# A nanobody against Paenibacillus acyl carrier protein

Target, acyl carrier protein from Paenibacillus: MNKVEFINEFEENVVFVEVGSLNVESILADIEEWDSMATVATIALIDEHFDITLKAEKLTSCLTLGDIIALIQHKLEG

Starting nanobody, numbered sequentially along the chain: QVQLVESGGGLVQAGGSLRLSCAASGRTLRFYITGWFRQAPGKEREFVAAINGLLGETYYADSVKGRFTISRDNAKNTVYLQMNSLKPEDTAVYYCAAMRGYRGDPPPPSEYAYWGQGTQVTVSS

Predicted complex (target, then binder):
Amino acid sequence: MNKVEFINEFEENVVFVEVGSLNVESILADIEEWDSMATVATIALIDEHFDITLKAEKLTSCLTLGDIIALIQHKLEG
Amino acid sequence: QVQLVESGGGLVQAGGSLRLSCAASGRTLRFYITGWFRQAPGKEREFVAAINGLLGETYYADSVKGRFTISRDNAKNTVYLQMNSLKPEDTAVYYCAAMRGYRGDPPPPSEYAYWGQGTQVTVSS
């Protein structure tokens, strides 16, 4: 899974926004559906695709979507 | 996109048990609310139970609480309905249905995008 594919899955399955509307500069706090439930969904998404079990604390300290991508950068293709 | 196939129906004596399965293909049910509905002859389709694939929260119609248990196995992409203490009034075609989401209470049947073909459950007295 590459970075674009991850962002698309995050848009569609986690925060329920139009595919292509977010990028690495997107501020998580500005996303209406970004809350504690979305954090659980993100952990599940990352575990499914990359076999990484993140602690919730790692995600709650992220400010942007790019911060989340940095946590998984070493597993992204391309 | 998502295809649902029910199995496990059949004929059973009152007081008996059956386990229904809803096997999904195409997409993981992990990001879906998956539910069971039933329709008896001459009646409207009614809600039985639902499960949140991500959070595991379960919901039951009052008529089945304490007798039916919904569960999921994400590894098999399958949702189960364990039906115990069956009564003749449980006789119906049971349908599995799914919709994308992981939040909130189960919506009415019109919100479910995917439906299985149904499996017959007949409870004799």

All structures and effects on binding described here were predicted by computation, not measured.

## Mutant 1

With nanobody phenylalanine 31 changed to leucine, leucine 54 to tyrosine and arginine 100 to leucine, binding was predicted to be poorer. Neither the start nor this mutant settled into a reliable pose, so no contacts could explain the difference.

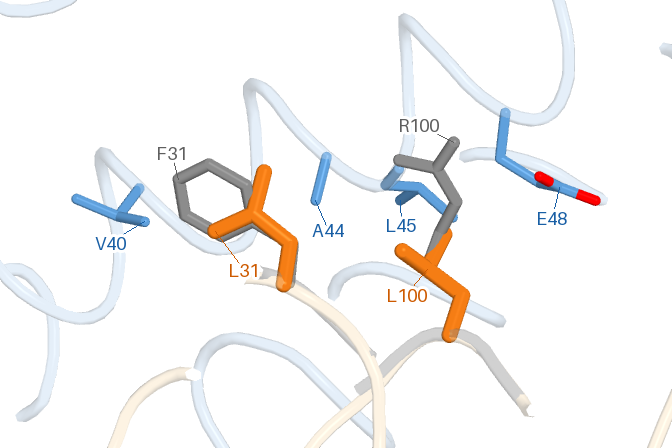
Arginine 100 to leucine and phenylalanine 31 to leucine near target Val40, Ala44, Leu45 and Glu48, with old side chains gray, new ones orange and target residues blue. Each close-up shows one of several predicted models, with close polar atoms joined by dashes; the text follows the consensus of the predictions, so the two can differ.

## Mutant 2

For leucine 55 to serine, in CDR2, predicted affinity declined from the working design, still the starting sequence. A greasy side chain became small and polar, but its placement remained uncertain.

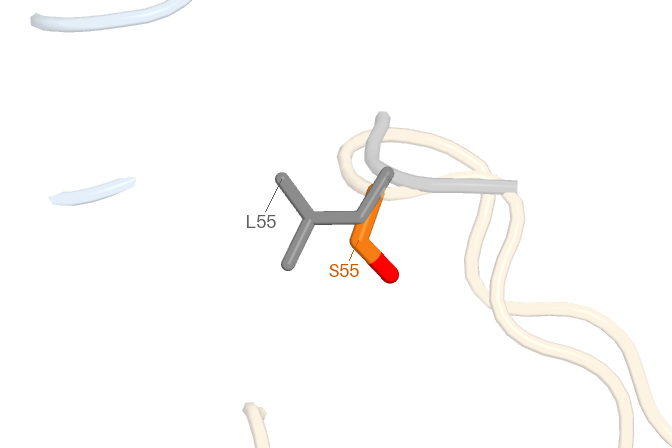
Leucine 55 to serine, with no target residue close enough to draw.

## Mutant 3

The tyrosine 102 to leucine mutant, in CDR3, was computed to bind worse and was dropped. It gave up an aromatic ring and still had no dependable pose.

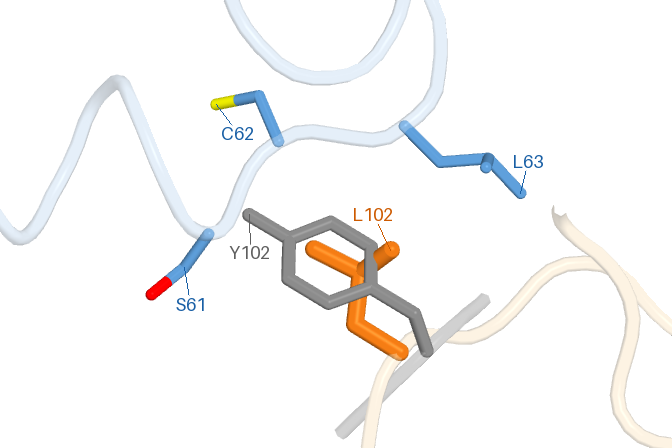
Tyrosine 102 to leucine, with target Ser61, Cys62 and Leu63.

## Mutant 4

Changing arginine 100 to tyrosine seemed to hurt predicted binding. This CDR3 replacement traded a positive charge for a ring, again without trustworthy contacts to interpret.

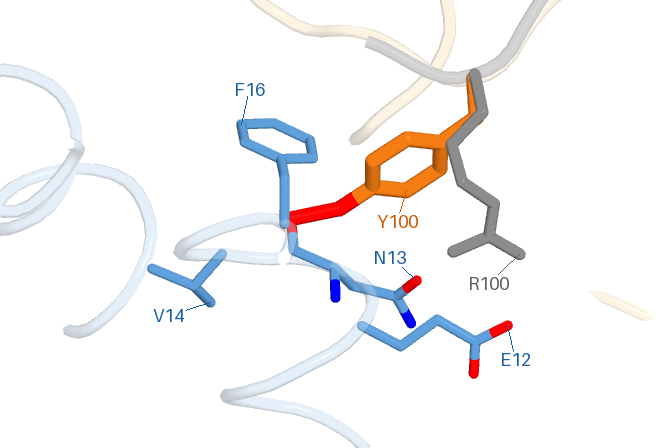
Arginine 100 to tyrosine, with target Glu12, Asn13, Val14 and Phe16.

## Mutant 5

When tyrosine 102 was changed to phenylalanine, predicted affinity rose, and this became the working design. A well-defined pose appeared, with Phe102 against target Phe16, Met37 and Ala41. That nonpolar patch probably suited a plain ring better than one whose hydroxyl needed a hydrogen-bond partner. Leucine's earlier decline suggested that the ring's size or shape mattered too.

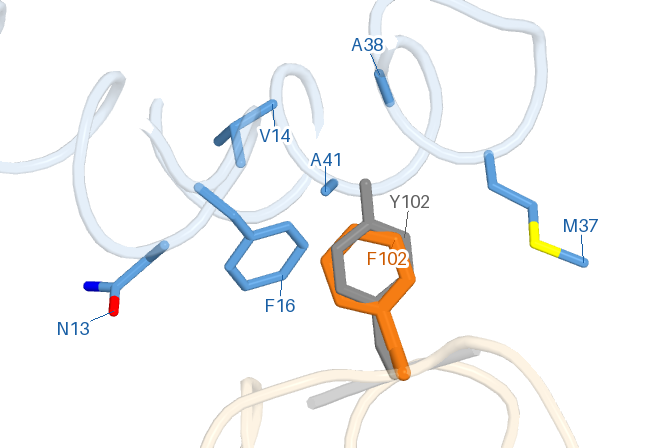
Tyrosine 102 to phenylalanine, with target Phe16, Met37, Ala38 and Ala41.

## Mutant 6

With threonine 28 changed to serine in CDR1, binding was predicted to be comparable, and the working design stayed. Thr28 had rested against target Glu48, which serine only grazed. The lost methyl group apparently contributed little.

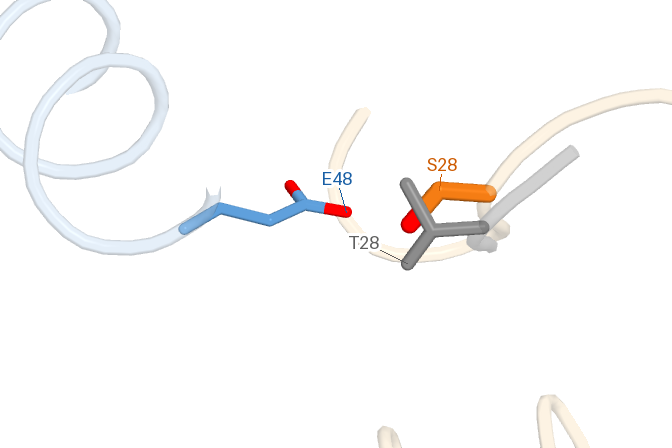
Threonine 28 to serine, with target Glu48.

## Mutant 7

For threonine 28 to asparagine, glycine 101 to serine and proline 108 to aspartate together, predicted affinity declined sharply. Beforehand, Thr28 had met target Glu48, Gly101 had brushed target Phe16, and Pro108 had made no consistent contact. Afterward the pose was unreliable, and the three effects could not be separated.

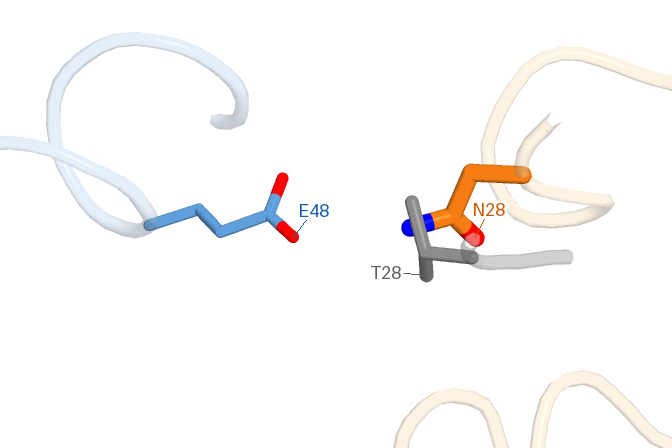
Threonine 28 to asparagine, with target Glu48.

## Mutant 8

The leucine 54 to lysine mutant was computed to bind far worse and was discarded. Leu54 in CDR2 had covered Val40 and Ala41 on a target helix, whereas lysine left no clear pose. These nonpolar residues probably offered nothing to compensate for burying a charge.

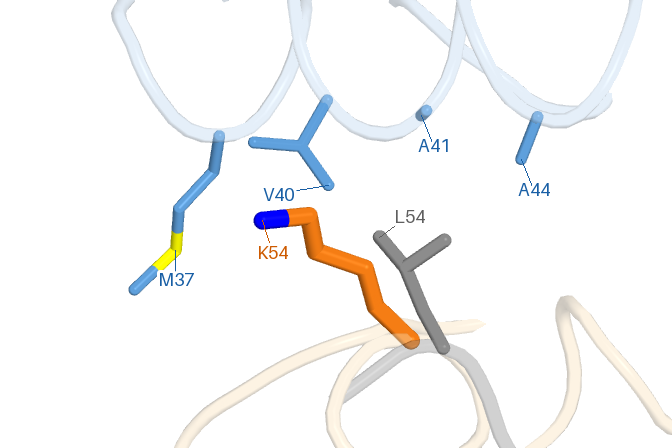
Leucine 54 to lysine, with target Met37, Val40, Ala41 and Ala44.

## Mutant 9

Changing arginine 103 to aspartate seemed to hurt predicted binding badly. Arg103 in CDR3 had formed salt bridges with target loop residues Glu33 and Asp35, hydrogen-bonded to the Glu33 backbone and leaned on target Met37. With aspartate the pose became uncertain, plausibly because a short acid could not make those bonds and would repel both carboxylates.

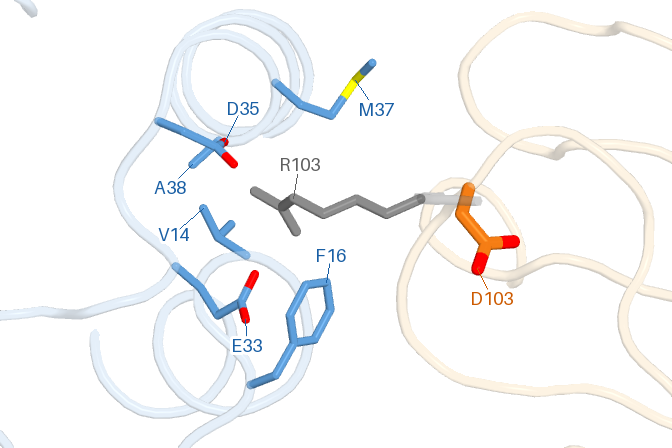
Arginine 103 to aspartate, with target Glu33, Asp35 and Met37.

## Mutant 10

When leucine 54 was changed to alanine, predicted affinity fell steeply and the pose lost definition. Alanine brought no charge, but was probably too short to cover target Val40 and Ala41. Together with lysine, it suggested that this position needed both bulk and nonpolar character.

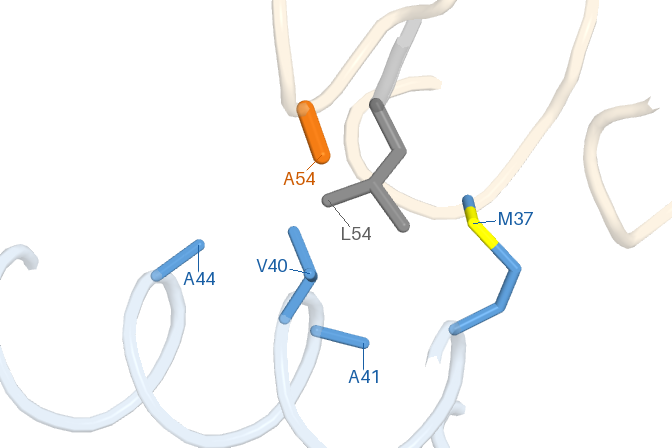
Leucine 54 to alanine, with target Met37, Val40, Ala41 and Ala44.

## Mutant 11

With threonine 28 changed to asparagine, glycine 101 to serine and proline 107 to arginine, binding was predicted to be better, and all three entered the working design. Asn28 hydrogen-bonded to target Glu48, where threonine had simply rested, and Ser101 sat more fully against target Phe16 than glycine had. Position 107 had no lasting target contact before or after. Nanobody Arg100 lost its hydrogen bond to the target's Glu12 backbone and most of its contact with Phe16.

No single replacement could be credited. Mutant 7 had shared the first two, so the contrast pointed to Asp108 being harmful, Arg107 being helpful, or both. Charge may have mattered against this acidic target, as may the shape of CDR3.

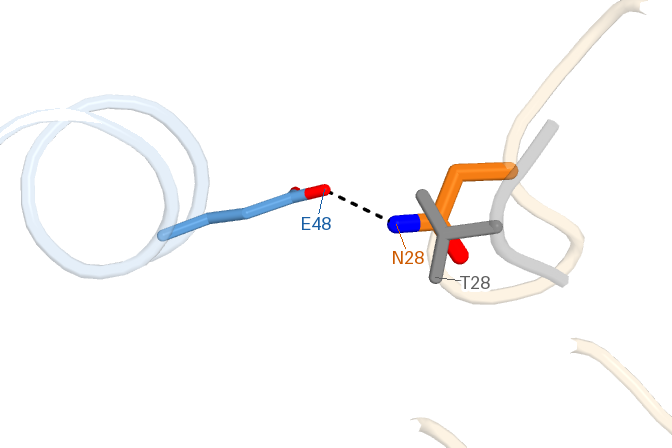
Threonine 28 to asparagine, with target Glu48.

## Mutant 12

For serine 101 to proline, predicted affinity declined from the new working design. Proline kept the contact with target Phe16 and added Met37. Nanobody Arg30 gained a salt bridge to Glu48, Tyr32 settled against Phe16, and Leu54 shifted from Val40 to Met37. Meanwhile, nanobody Arg27 lost its salt bridge to Glu12, and Phe31 left Ala44. These mixed changes gave no clear explanation, though proline's rigid backbone may have fitted the loop less well.

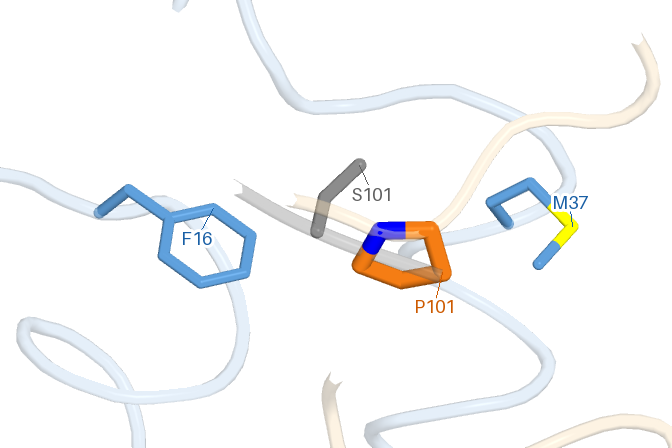
Serine 101 to proline, with target Phe16 and Met37.

## Mutant 13

The arginine 27 to tyrosine mutant was computed to bind much worse and was set aside. Arg27 in CDR1 had lain along target Glu12 and formed a salt bridge with it, while tyrosine gave no reliable pose. A long, flexible, positive side chain probably suited that acid better than a neutral ring.

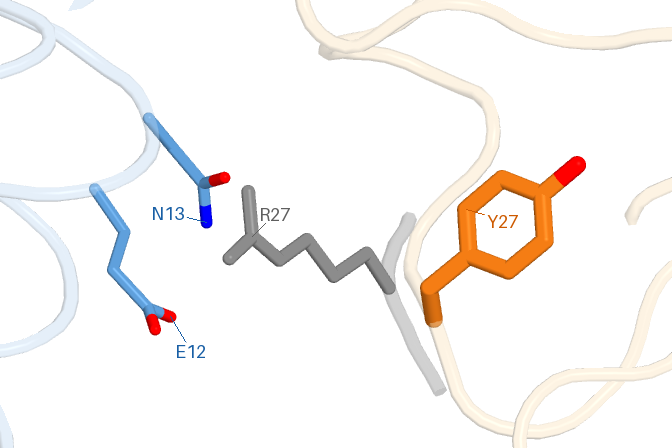
Arginine 27 to tyrosine, with target Glu12 and Asn13.

## Mutant 14

Changing serine 101 to glycine seemed to hurt predicted binding severely, leaving the pose in doubt. This reversal isolated one replacement from mutant 11 and showed that serine mattered in this background. It may have provided contact with target Phe16 while making the loop less floppy than glycine and less constrained than proline.

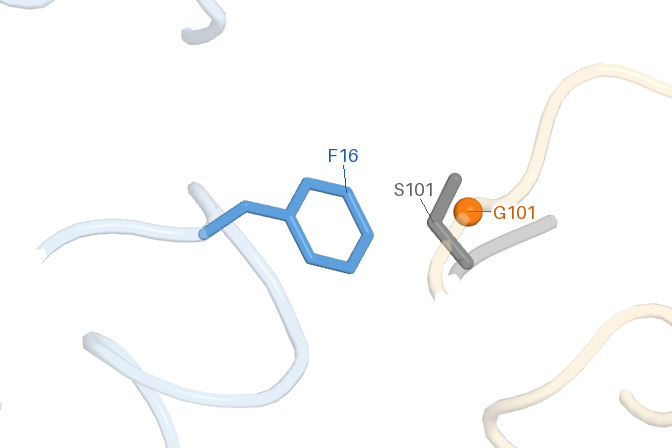
Serine 101 to glycine, with target Phe16.

## Mutant 15

When arginine 30 was changed to glycine, leucine 54 to tyrosine and arginine 100 to glutamate, predicted affinity fell sharply. Arg30 had lain against target Ala44, Leu54 had covered Val40 and Ala41, and Arg100 had just reached Phe16. No dependable pose remained. Losing two positive charges and adding an acid plausibly suited this target poorly, but the altered packing could also have been responsible.

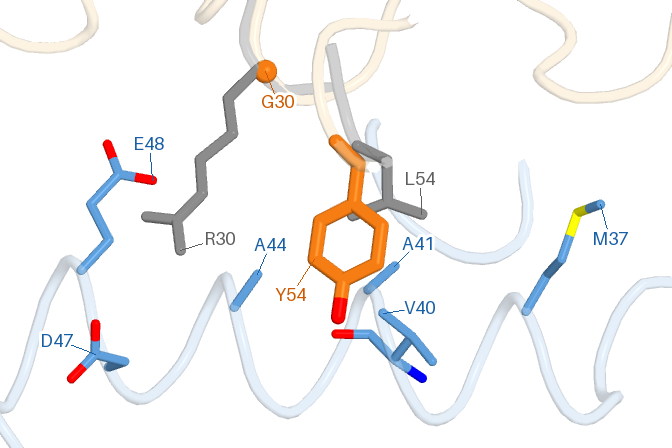
Leucine 54 to tyrosine and arginine 30 to glycine, with target Val40, Ala41, Ala44 and Glu48.

## Mutant 16

With arginine 27 changed to glutamine, asparagine 28 to arginine and phenylalanine 31 to tyrosine, binding was predicted to be far poorer. The original CDR1 residues had supplied, respectively, the salt bridge to target Glu12, the hydrogen bond to Glu48, and contact with Asn13, Ala44 and Leu45. The mutant could not be placed reliably. A hydroxyl may have been unwelcome beside Ala44 and Leu45, but no replacement could be singled out.

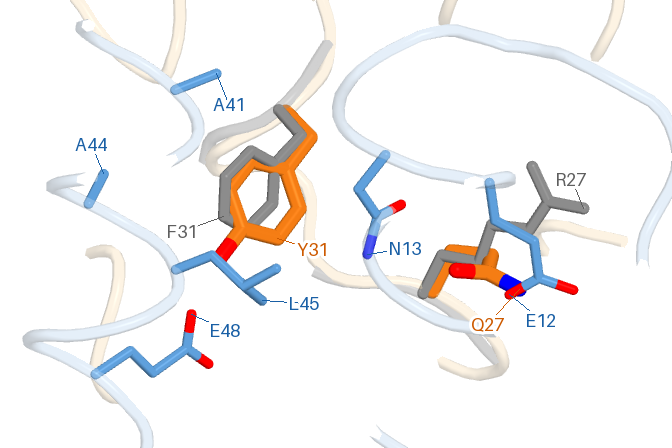
Phenylalanine 31 to tyrosine and arginine 27 to glutamine, with target Glu12, Asn13, Ala44 and Leu45.

## Mutant 17

For tyrosine 32 to leucine, in CDR1, predicted affinity improved greatly, and the replacement was kept. Tyrosine had grazed target Asn13, and leucine instead grazed Phe16. Nanobody Arg30 gained a salt bridge to target Glu48, while Arg27 lost its bridge to Glu12 but stayed against it, hydrogen-bonded to its backbone. The same exchange of bridges had accompanied a decline in mutant 12, so contacts alone did not explain the gain. The smaller side chain may have let CDR1 settle better.

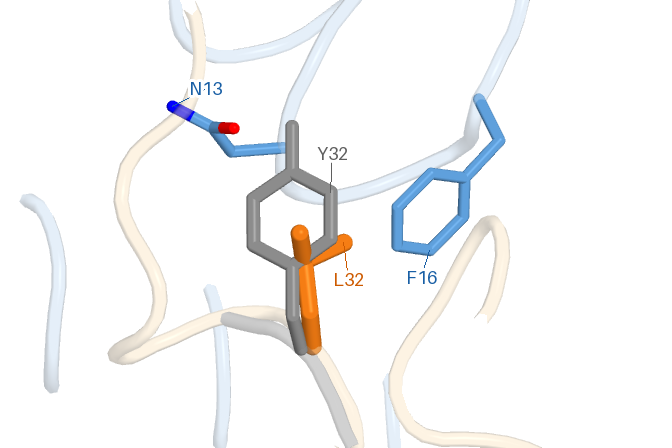
Tyrosine 32 to leucine, with target Asn13 and Phe16.

## The final design and what the target favored

Mutant 17 was the best overall, with a confidently modelled interface and far better predicted binding than the start. It carried Asn28, Leu32, Ser101, Phe102 and Arg107.

Final sequence: QVQLVESGGGLVQAGGSLRLSCAASGRNLRFLITGWFRQAPGKEREFVAAINGLLGETYYADSVKGRFTISRDNAKNTVYLQMNSLKPEDTAVYYCAAMRSFRGDPRPPSEYAYWGQGTQVTVSS

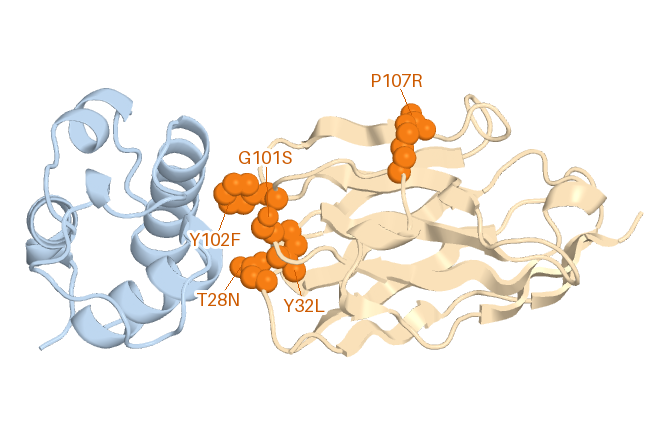
The final complex, with the target pale blue, the nanobody pale orange and side chains that differ from the start as orange spheres.

The predictions favored nonpolar side chains over the middle of the site. Nanobody Phe102 covered target Phe16, Met37 and Ala41, Leu54 covered Val40 and Ala41, and Phe31 met Asn13, Ala41, Ala44 and Leu45. Beside target Phe16, serine was preferred at 101 and leucine at 32.

Around this patch, the predictions favored positive charges and hydrogen-bond donors facing the target's acids: Arg103 at Glu33 and Asp35, Arg27 at Glu12, and Arg30 and Asn28 at Glu48. The individual contributions of Asn28, Arg30, Phe31 and Arg107 were not isolated.

The predictions argued against tyrosine or leucine at 102, a charged or very small residue at 54, glycine or proline at 101, and tyrosine at 27 or 32. Every mutant that added an acid to CDR3 was also predicted to bind far worse, though only aspartate at 103 was tested alone.